# Nanobody substitutions against an RpiR family regulator

The target is an RpiR family transcriptional regulator from Lactobacillales, and the sequence used may represent one domain of it. The binding site combines a helix and its preceding loop with a stretch near the C-terminus that runs through helix, loop and strand.

Target sequence: MELPNITDLSEVESAIYRYIIQNDEKIALMRVRDLAEGSHTSPTSVMRFIKKMGFDSFPEFKLHYKQKQTAVHEHSPSIDSYFDLLNRKNFKNNLEAQVDYFAEAIIRSSPVIFLGLGASGSIASYASRKIANLGYNSFALSDRSYPISSRLDPKRESLLIFLSVSGNTVEMVDIATQFAGNPLVKIGVITSDPTSRLGEKADYLLDYIGNNERAHIYYDLSSQIPSVFLLELIINSVRQKNQL

Starting nanobody: QVQLVESGGGLVQAGGSLRLSCAASGRTVSRLAIGWFRQAPGKEREFVAAISSSRDNTYYADSVKGRFTISRDNAKNTVYLQMNSLKPEDTAVYYCAAAYGHRSLPDVADIYDYWGQGTQVTVSS

Predicted complex (target, then binder):
């Protein structure tokens, strides 16, 4: 990560530098031509910049990036940073009230459907089973083609609970949009971005600050521990209200 | 970050009118639920009115229905509370508050994340 002082870069050099920073996970796989093409410059300009950075060749530059990526991986969040995901400051001051409102919505609704894709779909299955064990009509969906409308009761409130770290998962936003106009369907959202497309549609919202390890690296190492934590709080609140 | 600034308070005779403004910065008001709360000396803060984030659904406390109107002007990034037929019991500090994603709980102060400094409204008899 010893790049030169960017305040001294020409416009061409700045374009190359910005492209490298924005595409750091791909650099080790690129030829000089690929980098030139992506930065809208020439291979000659790219090689000049690489030599200005202190590398004698493009393979040497790529080896540095491979070593840098290994070092970043070995500097992955420490165990302490994982404990810090549950720091009270990562949640809103009104967390307890919002958990209770979410729990009350679950109690009065039938069905209670948890929705998510990928890992969030697995978490949805986890949460829905625990709610079902408390005696509620609850299940999980990770498939947008499922005929949700045929499972709703037109005379009762239904609750759709969306699990999405970004809050912008297209398939989830599409489902939420389909039901946002129905007064008997309430939308719950658990997300790390309250300003997201799902967050805007929520009747009940729980958000958190995640570890956000890399915004532009999409195969990613962001933990969903905060999501599971919030779900456990909701489930516990439902259980306590059941015992009364 | 959302910042809210109330204005338009003052002294008015009973039966008169005032318009309060809540100017927002940092985020457009069309993406926020905006609520008005008030607190009289020695009393708890109470809900007055709210407008939802995306459908302009409006909500009013029973004590102000028919007299107060909440509205949104997206071009000015401002929410208004038009207060008509004012009564001495409307005397309070009025606070603007904002939140994301709270379509079902507009009257619950606990869901609002951002609060203005308040503006005094005094209604003389």
């Amino acid at each position: 990560m010893e790049l030169p002082n960017i305040t001294d870069l020409s416009e061409v050099e700045s374009a190359i530098y910005r492209y490298i920073i924005q595409n750091d996970e791909k650099i080790a796989l690129m030829r000089v031509r690929d980098l030139a093409e992506g930065s809208h410059t020439s291979p000659t300009s790219v090689m000049r910049f690489i030599k200005k950075m202190g590398f004698d060749s493009f393979p040497e530059f790529k080896l540095h990036y491979k070593q840098k990526q290994t070092a970043v991986h070995e500097h992955s969040p420490s165990i302490d940073s994982y404990f810090d995901l549950l720091n009270r400051k990562n949640f809103k001051n009104n967390l307890e009230a919002q958990v209770d409102y979410f729990a009350e919505a679950i109690i009065r609704s039938s069905p209670v459907i948890f929705l998510g894709l990928g890992a969030s779909g697995s978490i949805a299955s986890y949460a829905s089973r625990k709610i079902a064990n408390l005696g509620y009509n609850s299940f999980a969906l990770s498939d947008r083609s499922y005929p949700i409308s045929s499972r709703l009761d037109p005379k009762r409130e239904s609750l759709l609970i969306f699990l999405s770290v970004s809050g912008n998962t297209v398939e989830m936003v599409d489902i939420a949009t389909q039901f946002a106009g129905n007064p008997l369907v309430k939308i719950g959202v658990i997300t790390s971005d309250p300003t997201s497309r799902l967050g805007e549609k929520a009747d009940y919202l729980l958000d958190y600050i995640g570890n956000n390890e890399r915004a532009h690296i999409y195969y990613d190492l962001s933990s969903q521990i905060p999501s599971v934590f919030l779900l456990e709080l909701i489930i516990n609140s439902v259980r306590q209200k059941n015992q009364l | 970050q959302v910042q809210l600034v109330e204005s338009g308070g003052g002294l008015v005779q009973a039966g008169g009118s005032l318009r309060l403004s809540c100017a927002a910065s940092g985020r457009t008001v069309s993406r926020l639920a905006i609520g008005w709360f008030r607190q009289a000396p020695g009393k708890e803060r109470e809900f007055v009115a709210a407008i939802s984030s995306s459908r302009d659904n409006t909500y009013y406390a029973d004590s102000v229905k028919g007299r107060f109107t909440i509205s949104r002007d997206n071009a000015k990034n401002t929410v208004y509370l038009q207060m008509n037929s004012l009564k001495p019991e409307d005397t309070a500090v009025y606070y603007c508050a904002a939140a994301y994603g709270h379509r079902s709980l507009p009257d619950v102060a606990d869901i609002y994340d951002y609060w203005g400094q308040g503006t005094q409204v005094t209604v003389s008899s």

Residues are numbered sequentially along each chain, not by an antibody scheme. All structures and binding effects are computed and would need experiments to confirm them. Each mutant is built on, and compared with, the template: the best design up to that point. Substitutions are always in the nanobody.

## 1. Arg31→Tyr + Tyr100→Asp + Arg103→Gly

Arg31, in CDR1, forms a salt bridge with target Glu200. In CDR3, Tyr100 rests against target Pro194 and Thr195, while Arg103 pairs with target Asp203 and hydrogen-bonds to the Lys201 backbone.

The modelled interface deteriorates, and the starting design remains the template. The mutant cannot be placed reliably. Removing positive charges and adding a negative one near an acidic patch may be responsible, as may the loss of aromatic packing, but the effects cannot be separated.

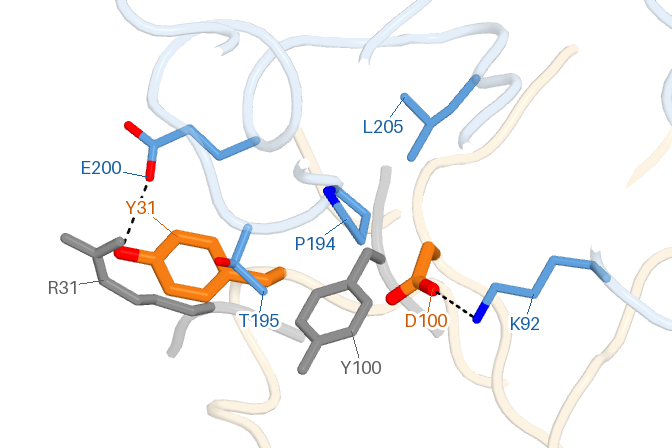
Tyr100→Asp and Arg31→Tyr near target Pro194, Thr195 and Glu200, with old side chains gray, new ones orange and target residues blue. Throughout, dashed lines are the polar contacts of just the one model drawn; only those that persist from model to model count as bonds in the text.

## 2. Ile111→Arg

Ile111, in CDR3, packs against Tyr101 on the target helix.

Predicted affinity falls, so the substitution is dropped. No dependable binding mode emerges. A long, charged side chain probably makes a poor replacement for a compact hydrophobic one beside this ring.

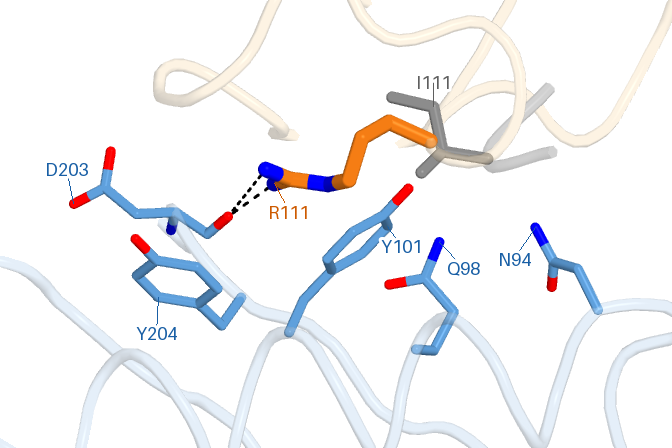
Ile111→Arg with target Gln98, Tyr101 and Tyr204.

## 3. Arg103→Asn + Val108→Lys

Arg103 engages target Asp203 and the Lys201 backbone, and Val108, also in CDR3, lies against target Tyr101.

The modelled interface improves, and this mutant becomes the template. Asn103 hydrogen-bonds to the backbone of target Ala202 and still touches Asp203. Lys108 keeps the Tyr101 contact, plausibly through its hydrocarbon stem. Elsewhere, binder Arg31 and Ser53 gain hydrogen bonds to the target backbone at Thr195 and Glu200, respectively, and binder Arg55 meets target Ala180. This mutant alone cannot show which substitution helps.

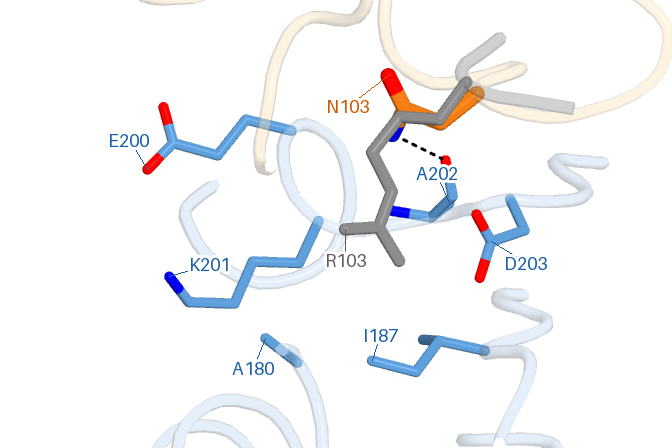
Arg103→Asn beside target Lys201, Ala202 and Asp203.

## 4. Asn103→Arg

This substitution restores the original residue where Asn103 contacts target Ala202 and Asp203, leaving Lys108 in place.

Predicted affinity is essentially unchanged, and the template keeps Asn103. Arginine regains its salt bridge to target Asp203 and bonds to the Ala180, Lys201 and Ala202 backbone, while binder Arg55 loses its own bridge to Asp203. The exchange may roughly cancel out. Because this mutant differs from the start only by Val108→Lys, that substitution probably accounts for much of the preceding gain.

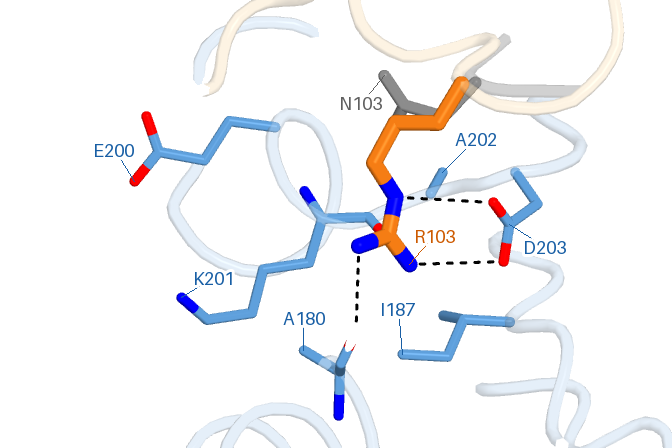
Asn103→Arg among target Ala180, Lys201, Ala202 and Asp203.

## 5. Asn103→Asp

Asn103, bonded to the target's Ala202 backbone and touching Asp203, is exchanged for its acidic counterpart.

The modelled interface deteriorates, with no trustworthy placement of the nanobody, and Asn103 stays. Since both neutral asparagine and positive arginine are accommodated, the likely problem is a negative charge next to target Asp203 and nearby backbone carbonyls.

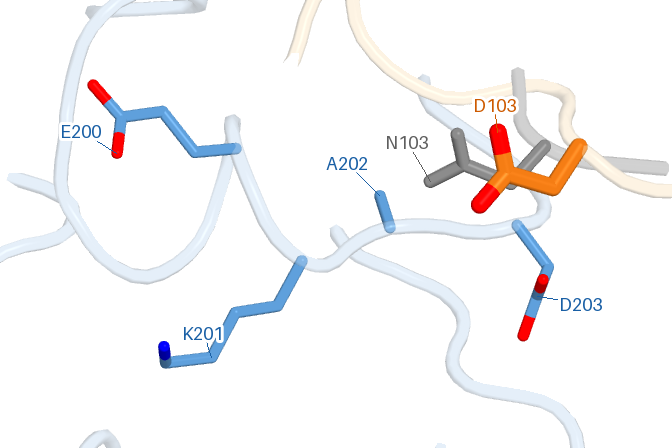
Asn103→Asp near target Glu200, Ala202 and Asp203.

## 6. Asp113→Thr

Asp113, late in CDR3, packs against target Lys92 and forms a salt bridge with it.

Little changes in predicted affinity, and the template is retained. Thr113 only grazes Lys92, and binder Ser104 loses contact with target Tyr204. The salt bridge appears dispensable, perhaps because water competes for its charges.

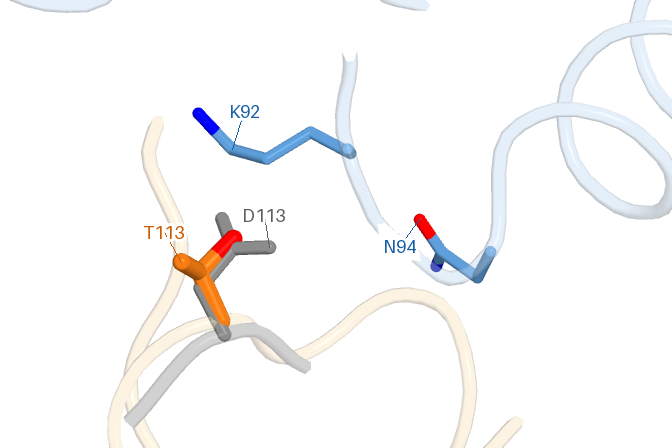
Asp113→Thr facing target Lys92 and Asn94.

## 7. Ser104→Ala

In the template, CDR3 residue Ser104 sits against target Asp203 and Tyr204, where a loop enters a strand.

Predicted affinity rises, and Ala104 is carried forward. It preserves both contacts and adds a main-chain hydrogen bond with Asp203, although binder Arg27 loses touch with target Thr195. Removing the hydroxyl may let the two backbones pair more closely.

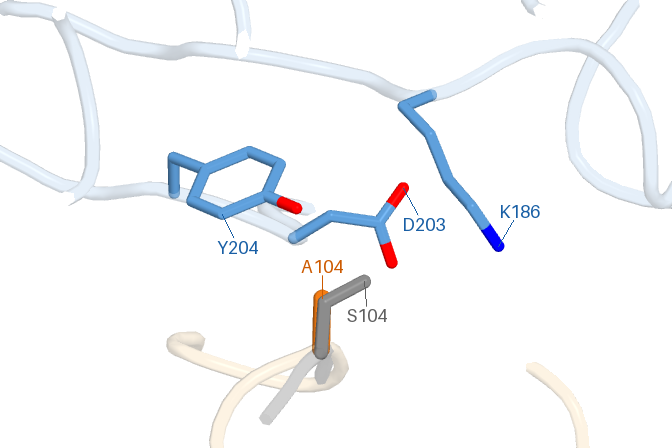
Ser104→Ala alongside target Asp203 and Tyr204.

## 8. Ala99→Thr + His102→Gln + Asp110→Glu

All three positions lie in CDR3. Ala99 has no persistent target contact. His102 touches target Gln98 and Leu205 and pairs its backbone with that of Ala202. Asp110 lies against target Asn94 and bonds to it through the backbone.

Together they improve the modelled interface, and all enter the template. Thr99 brushes target Lys92. Gln102 keeps the Ala202 pairing and adds a hydrogen bond to the Leu205 backbone. Glu110 retains the Asn94 bond and now packs against and hydrogen-bonds to target Tyr101. Glutamine's flexible amide and glutamate's longer reach are plausible contributors, but neither is tested alone.

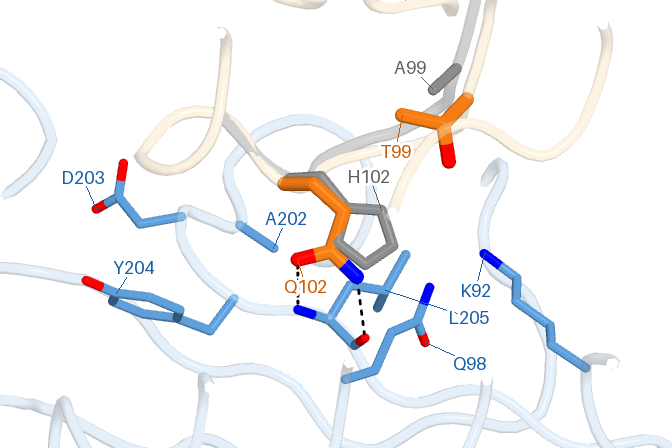
His102→Gln and Ala99→Thr with target Lys92, Gln98, Ala202 and Leu205.

## 9. Pro106→Tyr

Pro106 lies in CDR3 and makes no lasting contact with the target.

A rise in predicted affinity makes this mutant the template. Tyr106 has no stable target contact either, though binder Arg55 again packs against target Ala180. The contacts do not explain the gain well; replacing a rigid proline may let the loop settle differently.

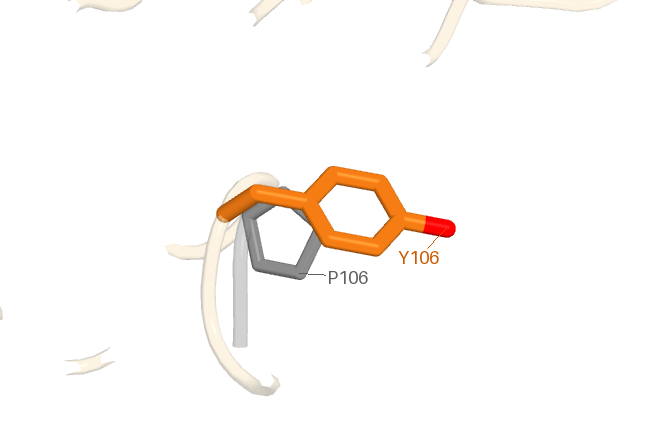
Pro106→Tyr, with no target residue near enough to be drawn.

## 10. Arg31→Lys + Ser53→His + Gln102→Arg

Arg31 bridges to target Glu200 and bonds to the Thr195 backbone. Ser53, in CDR2, bonds to the Glu200 backbone, and Gln102 engages target Ala202 and Leu205.

The modelled interface deteriorates sharply, and none of the three is kept. Lys31 retains the salt bridge but not the Thr195 bond, and His53 preserves the serine's contact. Arg102 abandons target Leu205 for Ala180, Lys201 and a salt bridge with Asp203. Binder Asn103 loses hydrogen bonds to the target's Glu200 and Ala202 backbone, and Arg55 leaves Ala180. The redirected arginine may disturb its neighbours, although no single substitution can be blamed.

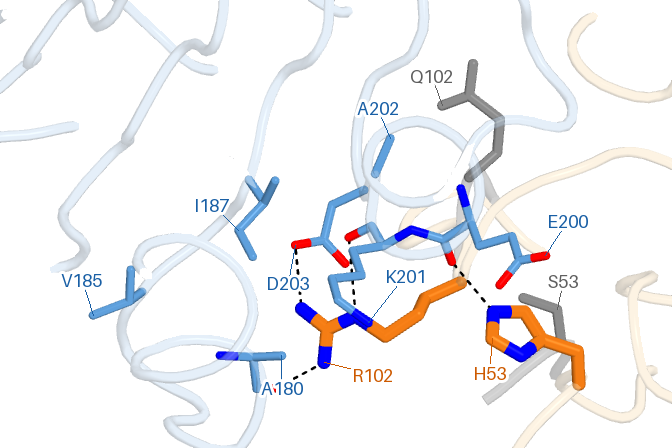
Gln102→Arg and Ser53→His near target Ala180, Glu200, Lys201 and Asp203, with the old binder superposed on the new pose.

## 11. Ser54→Asn + Gly101→Val

Ser54, in CDR2, makes only glancing contact with target Glu200 and Lys201. Binder Gly101, in CDR3, skims target Gly199, Glu200 and Ala202.

Predicted affinity falls steeply, so both are discarded. The model finds no convincing arrangement for the complex. A branched valine may not fit where glycine approaches the target, though Asn54 could also contribute.

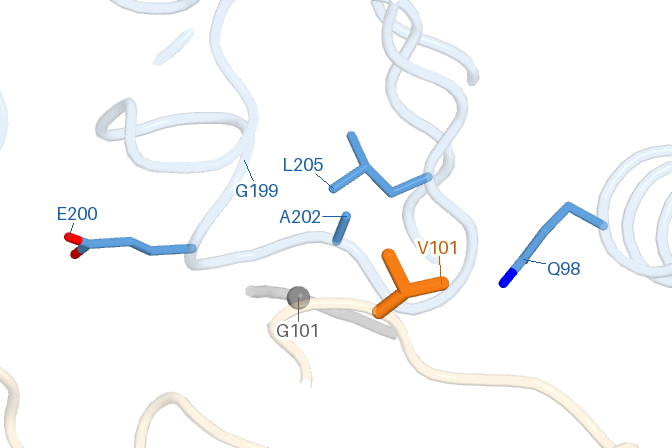
Gly101→Val next to target Gly199, Glu200 and Ala202.

## 12. Asp113→Tyr

An aromatic ring replaces Asp113, the salt-bridge partner of target Lys92.

The result is a large deterioration of the modelled interface, and Asp113 stays. Tyr113 packs against target Lys92 and Asn94 and hydrogen-bonds to the latter. Binder Gln102 gains a bond to target Gln98, while binder Asn103 picks up contact with Asp203 but loses its bond to the Glu200 backbone. Threonine gave up the salt bridge at little cost, so the ring's bulk, perhaps shifting CDR3, is the likelier cause.

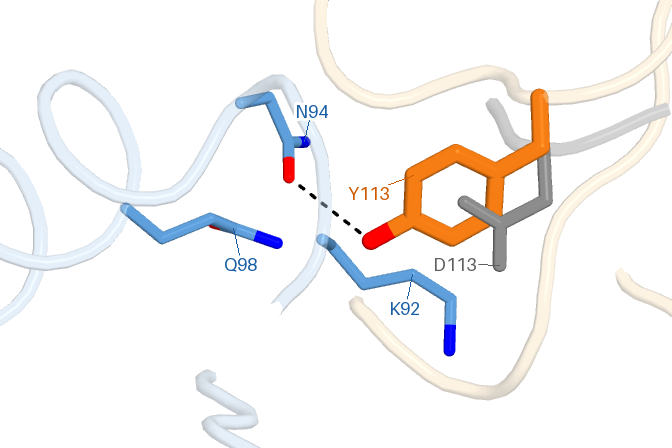
Asp113→Tyr with target Lys92, Asn94 and Gln98.

## 13. Gly101→Phe

Binder Gly101, in light contact with target Gly199, Glu200 and Ala202, is now changed on its own.

Predicted affinity falls markedly, and the glycine is retained. Again no binding mode is well defined. Taken with the valine-containing mutant, this suggests that the position has little room for a side chain or needs a backbone shape that glycine adopts most easily.

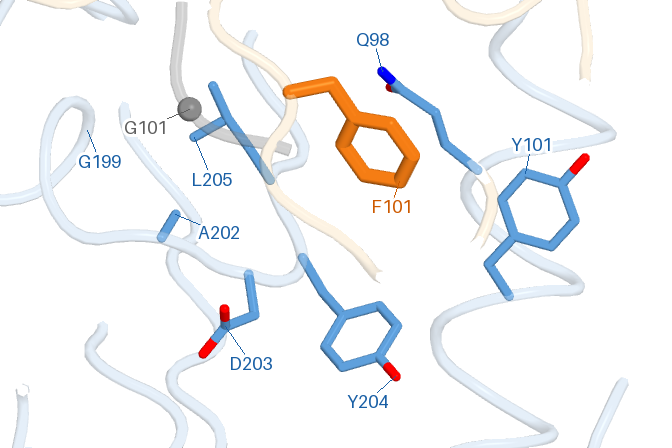
Gly101→Phe among target Gly199, Ala202, Tyr204 and Leu205.

## 14. Leu105→His

Leu105, in CDR3, packs against the rings of target Tyr101 and Tyr204.

The modelled interface deteriorates substantially, leaving the template as it is. His105 touches the same tyrosines, and binder Glu110 gains contact with target Ala97. However, binder Gln102 loses its backbone pairing with target Ala202, Asn103 its bond to Glu200, and Arg55 its contact with Ala180. A flat, polar ring probably fits this hydrophobic surface less well and displaces the adjoining loop.

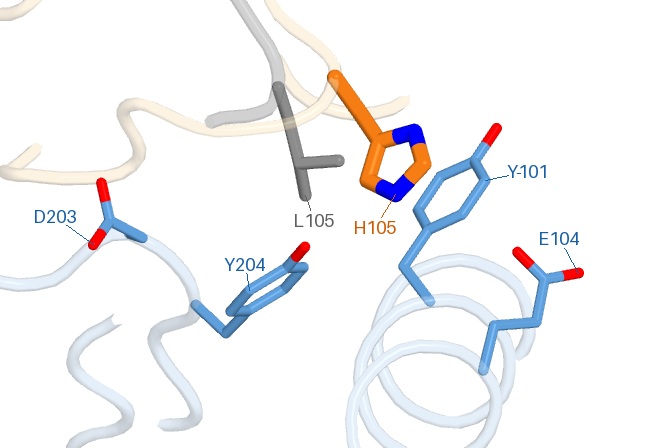
Leu105→His beside target Tyr101 and Tyr204.

## 15. Arg31→Ile

Arg31 packs against target Glu200, forms a salt bridge with it and bonds to the Thr195 backbone.

Predicted affinity holds roughly steady, and the template keeps arginine. Ile31 simply rests on target Thr195. Either this packing compensates for the lost polar contacts, or those contacts contribute little.

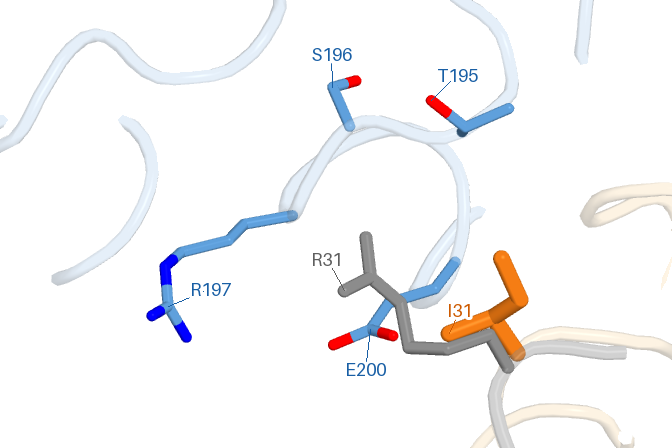
Arg31→Ile near target Thr195 and Glu200.

## 16. Leu105→Pro

Proline replaces Leu105 at its contact with target Tyr101 and Tyr204.

There is a large fall in predicted affinity, and Leu105 stays. The nanobody has no reliable position on the target. Proline lacks leucine's reach and restricts the backbone next to binder Ala104, so it may compromise both packing and main-chain pairing.

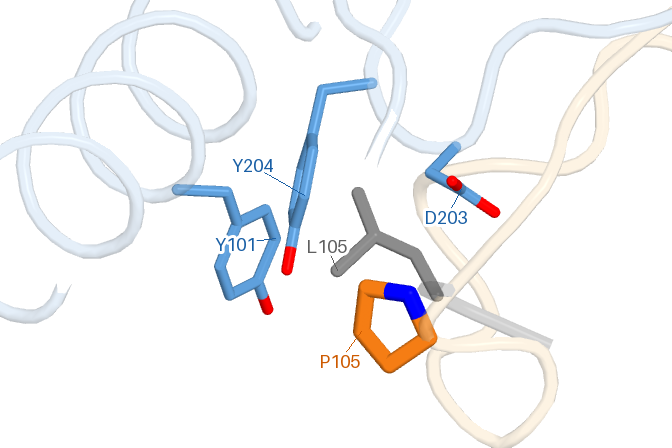
Leu105→Pro near target Tyr101, Asp203 and Tyr204, with the mutant superposed on the earlier design's pose.

## Final design and target preferences

The best design is mutant 9, carrying Ala99→Thr + His102→Gln + Arg103→Asn + Ser104→Ala + Pro106→Tyr + Val108→Lys + Asp110→Glu, all in CDR3. Its modelled interface is much improved over the start, although the predicted complex is only moderately certain.

Final nanobody: QVQLVESGGGLVQAGGSLRLSCAASGRTVSRLAIGWFRQAPGKEREFVAAISSSRDNTYYADSVKGRFTISRDNAKNTVYLQMNSLKPEDTAVYYCAATYGQNALYDKAEIYDYWGQGTQVTVSS

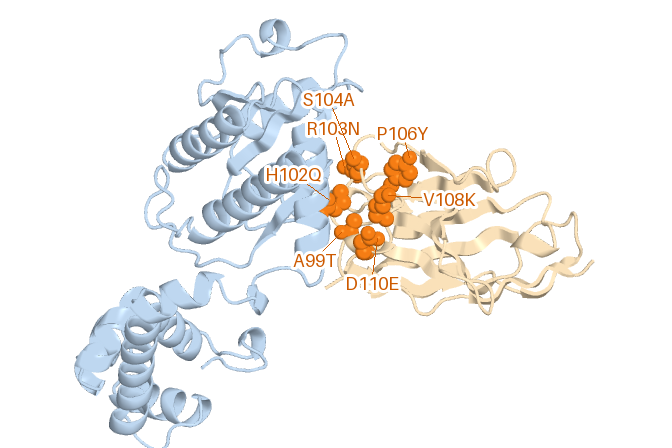
The final complex, with the target pale blue, the binder pale orange and side chains that differ from the start as orange spheres.

The predictions favor a CDR3 whose residues 102–104 hydrogen-bond along the target backbone from Glu200 to Leu205. This works with glycine at binder position 101, glutamine at 102, asparagine or arginine at 103, and alanine at 104. They also favor covering target Tyr101 with hydrophobic Leu105 and Ile111, supported by the long side chains of Lys108 and Glu110, with Leu105 also reaching target Tyr204. Binder Tyr100 covers target Pro194 and Thr195, though its contribution is not isolated, and tyrosine is preferred to proline at 106 for unclear reasons.

The salt bridges from binder positions 31 and 113 appear optional. The predictions argue against bulk at binder positions 101 and 113, a negative charge at 103, histidine or proline at 105, and arginine at 111.